The target was a DUF5405 domain-containing protein from the Terrabacteria group.

Target sequence: MIVIINEDYQVKVDNYANYTLLKAVRDESGAIKIGKDKLIEQKTIGYYSNMRQALTACIHLMLEDKYDVMELTQYLDELERLEAKFRPVLKRFREED

Starting nanobody, numbered sequentially along the chain: EVQLLESGGGLVQPGGSLRLSCAASGFDFIIAFMSWVRQAPGKGPEWVSGIIFLLDNTYYADSVKGRFTISRDNSKNTLYLQMNSLRAEDTAVYYCARQTNFPMSGLFDYRGQGTLVTVSS

Backbone model:
């Protein structure tokens, strides 16, 4: 199963409940690189034991990608917004508690 | 099994509007990446619009930006395409599709049978 987060991030879930966070590889122009198989080139960011851990790591990377420098208040507000968006996914994977 | 059924096509005059619907089943709609693809007579498929449901990121081909709006209703498992300011070149069979890759690849693993939109005076 592939959960598409945005244009850069995906979480792959295998039959053994392994959660792999993947990031699209971009070229020097900023375009997503397409491999010879017409699939996007991806880099493994990490392996996680549940969806919550994978999405938590994903949120931090998304904030880091968007902002070089961010005030603590702005960071916490954006973090809360993303967590709220991810809550239905955690419910789907029985990780809402 | 994945099922996609488009509806809402028809005959409309230039400058008119239509709203397409896609009834979806057999997969987790809330984590989907879905799109509209159109095919004019005698031409290859053209990607029109896409949406990543998780964060509601929407994407449009340049040819439809400002005129078309993609949306969804998770409670009804339905994808929509609102088409305004229609032009003759918008005439095509419109398909909803589930994509496997974001968005520049345009690859998809499932599509419906399509709904015909004809823009003609």
């Amino acid at each position: 199963m592939i959960v598409i987060i945005n244009e850069d991030y995906q979480v792959k879930v295998d039959n053994y409940a392994n959660y792999t966070l993947l990031k699209a590889v971009r070229d020097e122009s900023g375009a997503i690189k397409i491999g010879k198989d017409k699939l996007i080139e991806q880099k493994t960011i990490g392996y996680y034991s549940n969806m919550r851990q994978a999405l938590t790591a994903c949120i931090h990377l998304m904030l880091e990608d968007k902002y070089d420098v961010m005030e603590l208040t702005q960071y916490l507000d954006e973090l809360e917004r993303l967590e709220a968006k991810f809550r239905p996914v955690l419910k789907r994977f029985r990780e809402e508690d | 099994e994945v099922q996609l059924l488009e509806s809402g096509g028809g005959l409309v005059q230039p400058g008119g509007s239509l709203r397409l619907s896609c009834a979806a089943s057999g997969f987790d709609f809330i984590i989907a990446f879905m799109s509209w693809v159109r095919q004019a007579p005698g031409k290859g498929p053209e990607w029109v619009s896409g949406i990543i449901f998780l964060l509601d990121n929407t994407y449009y081909a340049d040819s439809v930006k400002g005129r078309f709006t993609i949306s969804r209703d998770n409670s009804k498992n339905t994808l929509y395409l609102q088409m305004n300011s229609l032009r003759a070149e918008d005439t095509a069979v419109y398909y909803c599709a589930r994509q496997t890759n974001f968005p520049m690849s345009g690859l998809f693993d499932y599509r419906g049978q399509g709904t015909l939109v004809t823009v003609s005076s």

All structures and binding changes described here were predicted computationally rather than observed in experiments.

## Variant 1

In p.Asp28Gly + p.Leu107Ile, the binder's CDR1 lost an aspartate that formed a salt bridge with target Arg92, and CDR3 a leucine that lay against target Lys38. The variant ranked worse than the starting design. Ile107 reached target Lys38 and Leu39, but Gly28 hardly met Arg92. Loss of the charge pair was a plausible cause, although neither mutation was tested alone.

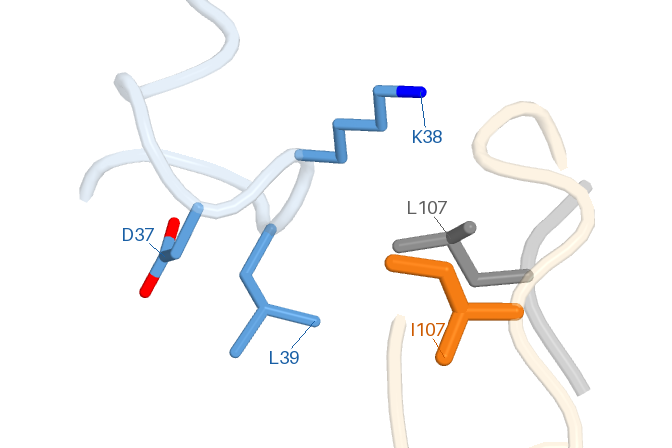
The p.Leu107Ile site near target Lys38 and Leu39, with the old side chain gray, the new one orange and target residues blue. Only one of the repeated predictions is pictured each time, with dashes for its possible hydrogen bonds; the discussion ignores those that don't recur across predictions.

## Variant 2

The pair p.Leu55Gly + p.Thr100Asn replaced a CDR2 leucine nestled against target Ile5, Lys85 and Phe86, and a CDR3 threonine that grazed target Ile4. Predicted affinity decreased relative to the start. No reliable binding arrangement emerged, so a cost from removing the hydrophobic leucine could only be suspected.

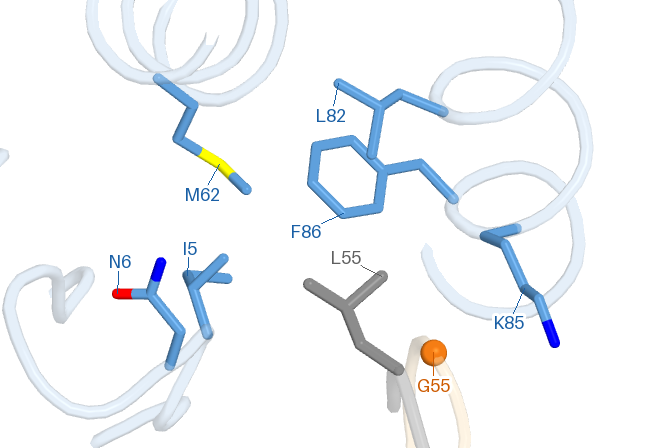
The p.Leu55Gly mutation, overlaid on the earlier pose, near target Ile5, Lys85 and Phe86.

## Variant 3

The mutations p.Ile31Phe + p.Phe33Tyr + p.Asn101Gln changed two CDR1 residues and one in CDR3, which contacted target Val3, Ile4 and Leu39, respectively. The ranking was essentially unchanged, and the starting design was retained. Phe31 spread across target Met1, Val3, Val89, Arg92 and Phe93, and Gln101 hydrogen-bonded to the target Ile40 backbone, while Tyr33 largely lost Ile4. Gains and losses may have cancelled.

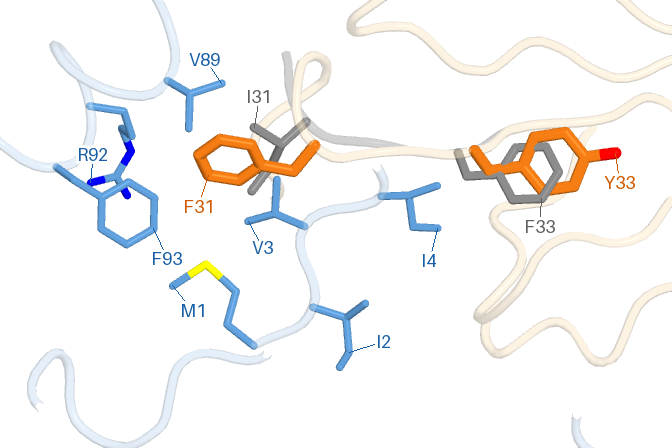
The p.Ile31Phe + p.Phe33Tyr sites with target Met1, Val3, Ile4 and Phe93.

## Variant 4

In p.Asp28Phe + p.Leu55Asp + p.Leu107Trp, the binder gave up its partner for target Arg92 and the leucines resting on target Ile5, Lys85 and Phe86 and on Lys38. This was predicted to weaken binding greatly relative to the start. The complex could not be modelled with confidence, but a lost salt bridge and a carboxylate facing hydrophobic residues were both possible liabilities.

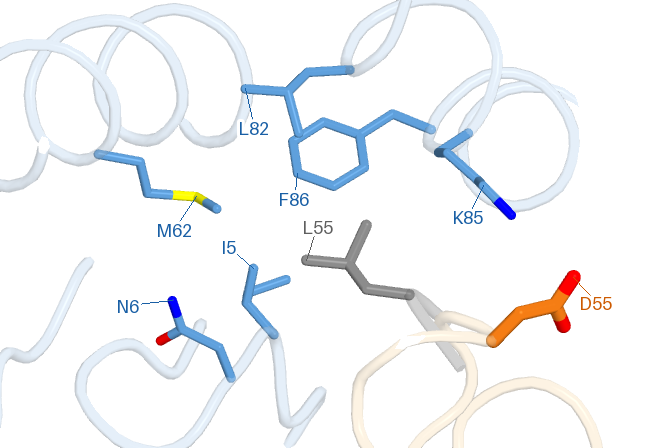
The p.Leu55Asp mutation, overlaid on the earlier pose, near target Ile5, Lys85 and Phe86.

## Variant 5

The mutation p.Leu54Ile altered a CDR2 residue lying against target Ile5 and the helical residues Phe86 and Val89. It ranked better and became the best design so far. Ile54 kept Phe86 and Val89 but not Ile5, and binder Ile31 lost target Val3. The contacts did not explain the gain; the β-branched side chain may simply have fitted the helix better.

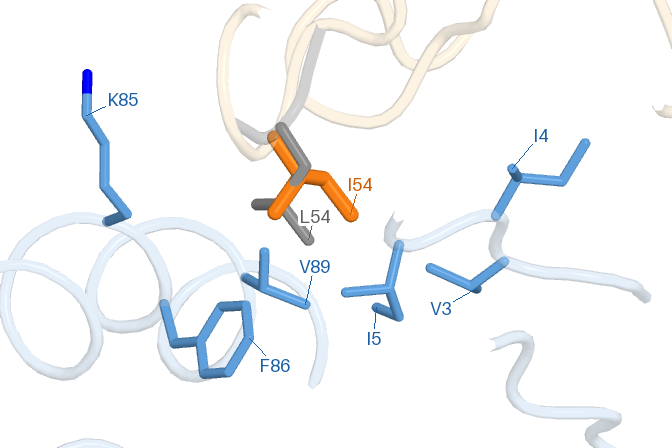
The p.Leu54Ile site with target Ile5, Phe86 and Val89.

## Variant 6

Next, p.Ile31Phe enlarged the CDR1 residue that now touched target Val89. Predicted affinity decreased sharply, and the mutation was dropped. Phe31 contacted target Met1, Val3, Val89, Arg92 and Phe93 and made a backbone-to-backbone hydrogen bond with target Ile4. These additions did not account for the loss, which might have reflected strain in accommodating the ring.

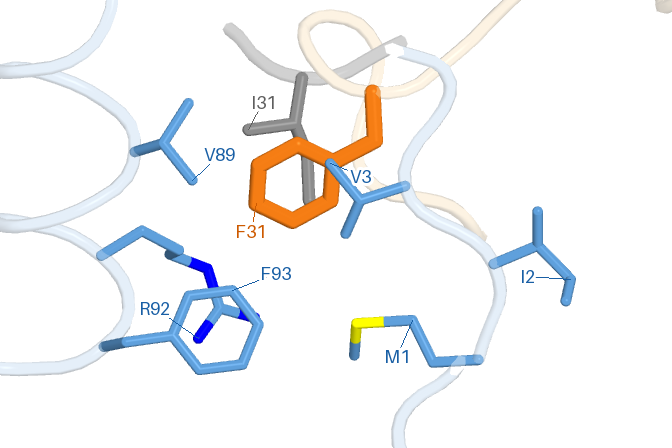
The p.Ile31Phe site with target Met1, Val3, Val89, Arg92 and Phe93.

## Variant 7

Three CDR2 residues changed in p.Ile54Tyr + p.Leu55Met + p.Tyr59Lys. Ile54 had contacted target Phe86 and Val89, Leu55 had met target Ile5, Leu82, Lys85 and Phe86, and Tyr59 had rested on target Glu7. The variant ranked far worse than the best design so far and gave no dependable pose. Tyr54 might have crowded the helix, but the three effects could not be separated.

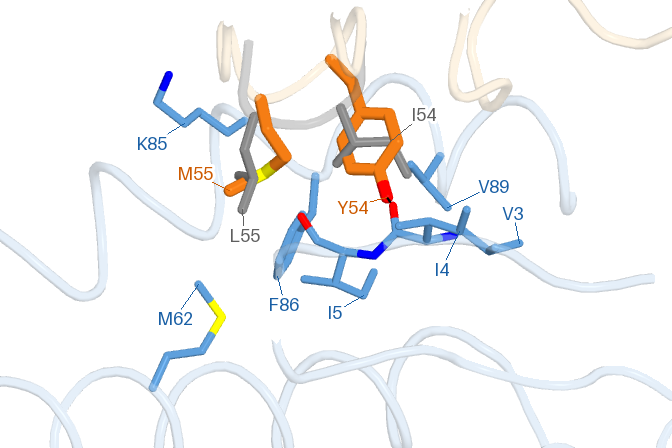
The p.Ile54Tyr + p.Leu55Met sites with target Ile5, Met62, Phe86 and Val89.

## Variant 8

The mutation p.Asn101Gln lengthened a CDR3 side chain that only brushed target Ile4, Gln10 and Leu39. Predicted affinity stayed about level, and the variant was not retained. Gln101 lay against Leu39 and hydrogen-bonded to the target backbone at Lys38 and Ile40. The cost of desolvating and ordering a longer amide may have offset these bonds.

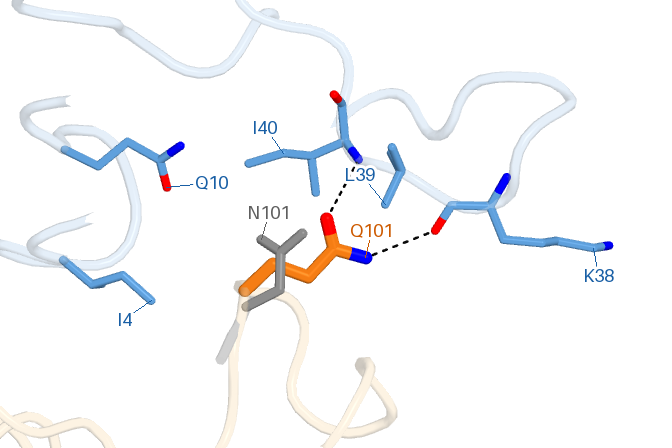
The p.Asn101Gln site with target Lys38, Leu39 and Ile40.

## Variant 9

In p.Ala32Tyr + p.Asn101Gln, the same loosely engaged asparagine was replaced along with a CDR1 alanine that had no persistent target contact. The pair ranked worse and was discarded. Gln101 bonded to the target Ile40 backbone, but Tyr32 found no stable partner. Binder Ile31 shifted from target Val89 to Met1 and Val3, and binder Phe33 lost target Ile4. Since Gln101 alone had been neutral, the tyrosine probably disturbed this version of CDR1.

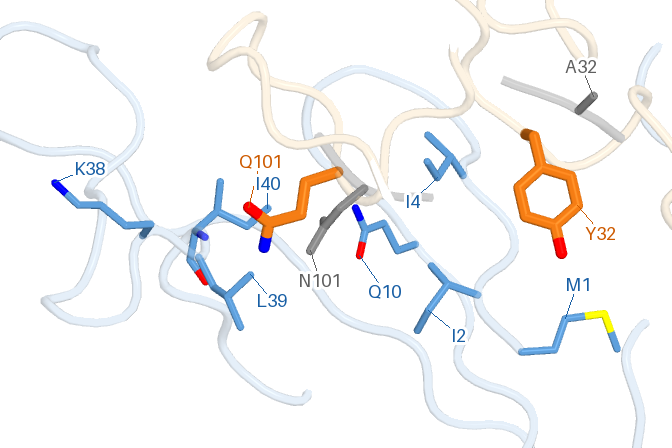
The p.Ala32Tyr + p.Asn101Gln sites with target Met1, Ile4, Leu39 and Ile40.

## Variant 10

The pair p.Leu55Met + p.Asn101Gln again replaced that asparagine, now with the CDR2 leucine touching target Ile5, Leu82, Lys85 and Phe86. It was predicted to strengthen binding, and both mutations were carried forward. Met55 exchanged Phe86 for target Met62, and Gln101 bonded to the target backbone at Lys38 and Ile40. Binder Tyr59 gained a hydrogen bond to target Glu7, and binder Pro103 met target Ile32. Given the neutral result for Gln101 alone, methionine's flexible reach likely helped, perhaps jointly with the glutamine.

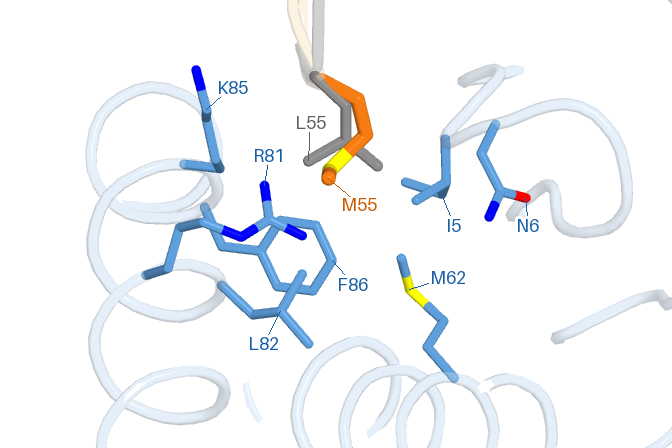
The p.Leu55Met site with target Ile5, Met62, Leu82 and Lys85.

## Variant 11

On this new background, p.Ile31Phe replaced an isoleucine contacting target Val3 and Val89. The variant ranked worse than the best design so far. Phe31 added target Met1, Arg92 and Phe93 and the backbone bond to Ile4, while binder Gln101 lost its bond to target Lys38. Fitting the ring may have come at a cost to CDR3.

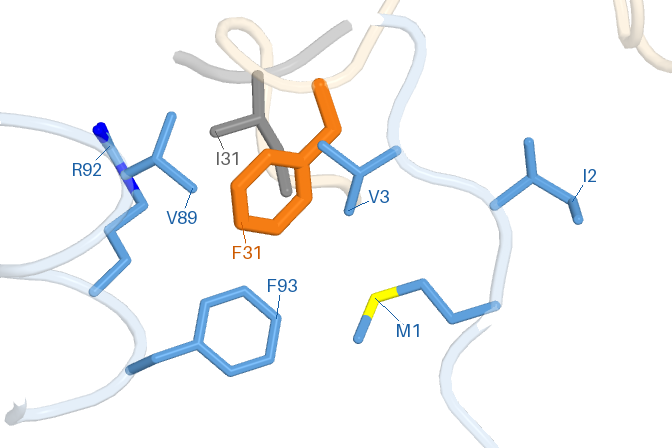
The p.Ile31Phe site with target Met1, Val3, Val89 and Phe93.

## Variant 12

The mutations p.Thr100Phe + p.Gln101Tyr + p.Pro103Trp placed aromatic residues in CDR3. Thr100 had skimmed target Ile4, Gln101 had bonded to target Lys38 and Ile40, and Pro103 had touched target Ile32. A large decrease in predicted affinity followed, and none was kept. Phe100 remained marginal and Trp103 added target Glu7, whereas Tyr101 held only target Leu39. Losing the glutamine's hydrogen bonds may have contributed.

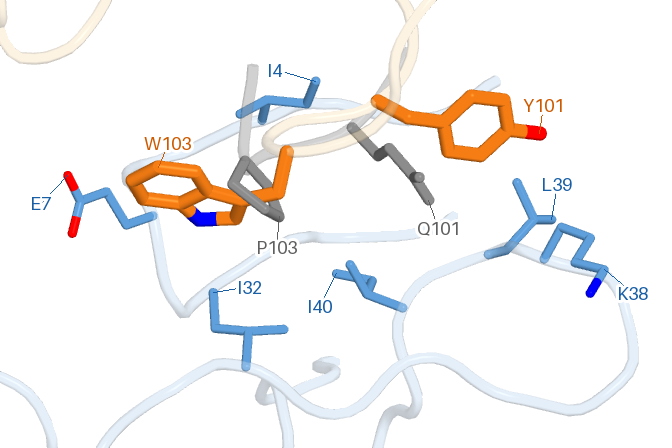
The p.Gln101Tyr + p.Pro103Trp sites with target Glu7, Ile32 and Leu39.

## Variant 13

The mutation p.Gln99Ser shortened a CDR3 residue in only glancing contact with target Ile4. It ranked far worse and was set aside. Ser99 was equally peripheral, and binder Ile30 gained target Pro88. The contacts left the decline unexplained, suggesting an indirect effect on loop shape.

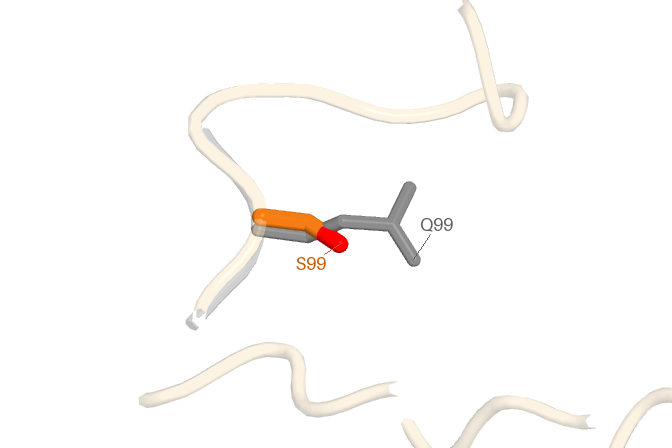
The p.Gln99Ser site, with no target residue near enough to be drawn.

## Variant 14

In CDR1, p.Asp28Asn + p.Ile31Val neutralized the salt-bridge partner of target Arg92 and trimmed the residue on target Val3 and Val89. The pair was predicted to weaken binding and was not adopted. Asn28 hydrogen-bonded to Arg92, and Val31 kept both neighbours. A neutral amide probably substituted poorly for the charge, although the smaller valine could also have mattered.

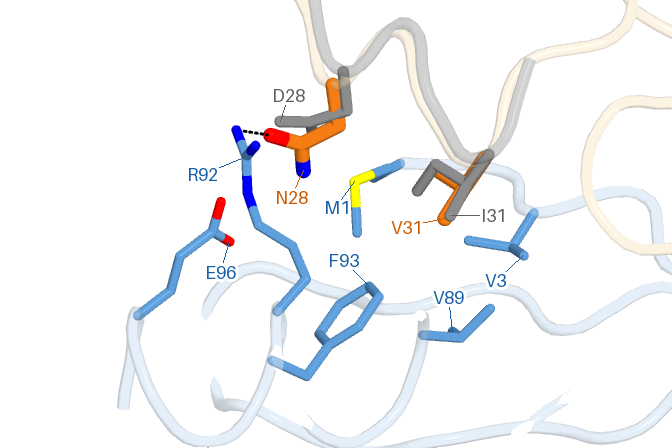
The p.Asp28Asn + p.Ile31Val sites with target Val3, Val89 and Arg92.

## Variant 15

The combination p.Ile31Phe + p.Ala32Tyr + p.Gln99Ser replaced the isoleucine on target Val3 and Val89, the unengaged alanine beside it, and the glutamine grazing target Ile4. Predicted affinity increased, making this the best design so far. Phe31 made the same contacts as in variant 11, while Tyr32 and Ser99 scarcely reached the target. Binder Ile30, Ile52 and Met55 gained target Arg92, Glu7 and Asn6, respectively, and binder Phe33 lost Ile4.

Phe31 and Ser99 had each been unfavourable alone, as had Tyr32 alongside Gln101, so the mutations appeared interdependent. One possibility was that the small serine made room for Tyr32, which in turn supported a loop shape suited to Phe31.

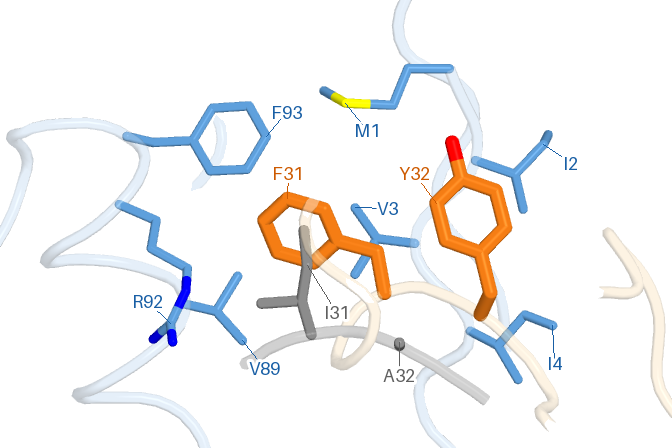
The p.Ile31Phe + p.Ala32Tyr sites with target Met1, Ile2, Val3, Ile4 and Phe93.

## Variant 16

The pair p.Tyr59Phe + p.Leu107Pro changed the CDR2 tyrosine hydrogen-bonded to target Glu7 and the CDR3 leucine against target Lys38 and Leu39. It ranked far worse than the best design so far. Phe59 still touched Glu7 but lacked the bonding hydroxyl, and Pro107 kept only Leu39. Hydrogen bonds from binder Thr100 to target Gln10 and from binder Gln101 to target Lys38 also disappeared. Proline may have distorted CDR3, compounding the loss at Glu7.

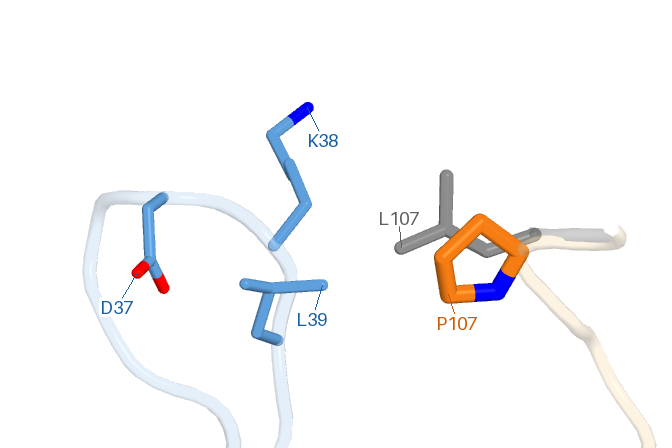
The p.Leu107Pro site with target Asp37, Lys38 and Leu39.

## Final design and target preferences

Variant 15 was the best overall, carrying p.Ile31Phe + p.Ala32Tyr + p.Leu54Ile + p.Leu55Met + p.Gln99Ser + p.Asn101Gln. It ranked far better than the start, and its interface was predicted with confidence.

Final sequence: EVQLLESGGGLVQPGGSLRLSCAASGFDFIFYFMSWVRQAPGKGPEWVSGIIFIMDNTYYADSVKGRFTISRDNSKNTLYLQMNSLRAEDTAVYYCARSTQFPMSGLFDYRGQGTLVTVSS

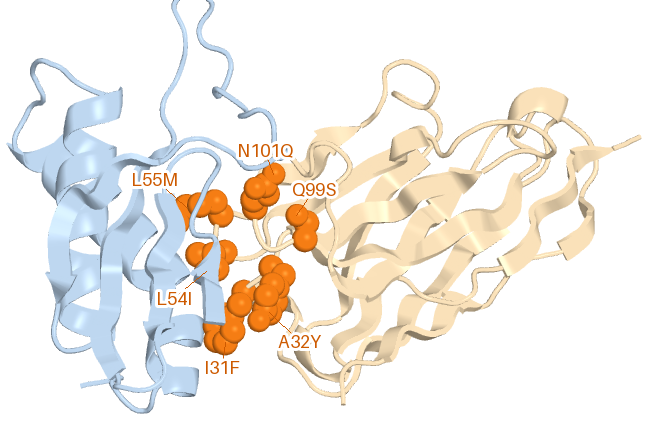
The final complex, with the target pale blue, the binder pale orange and side chains differing from the start as orange spheres.

The predictions favoured hydrophobic binder residues against the target's N-terminal segment and helices: branched Ile54 on target Ile5, Phe86 and Val89, and flexible Met55 reaching target Met62 and Leu82. Binder Phe31 spanned target Met1, Val3, Val89, Arg92 and Phe93, but was favoured only together with Tyr32 and Ser99.

Around this core, the preferred binder kept acidic Asp28 opposite target Arg92, the Tyr59 hydroxyl at target Glu7, the Gln101 amide at the backbone of target Lys38 and Ile40, and aliphatic Leu107 beside target Lys38 and Leu39.

The predictions disfavoured variants that removed the charge at binder position 28, placed glycine or aspartate at 55 or tyrosine at 54, replaced Tyr59, or put several aromatics or Pro107 into CDR3, although all of these were tested only in combinations. Additional contacts alone did not ensure higher predicted affinity, and positions 31, 32 and 99 were best treated as a unit.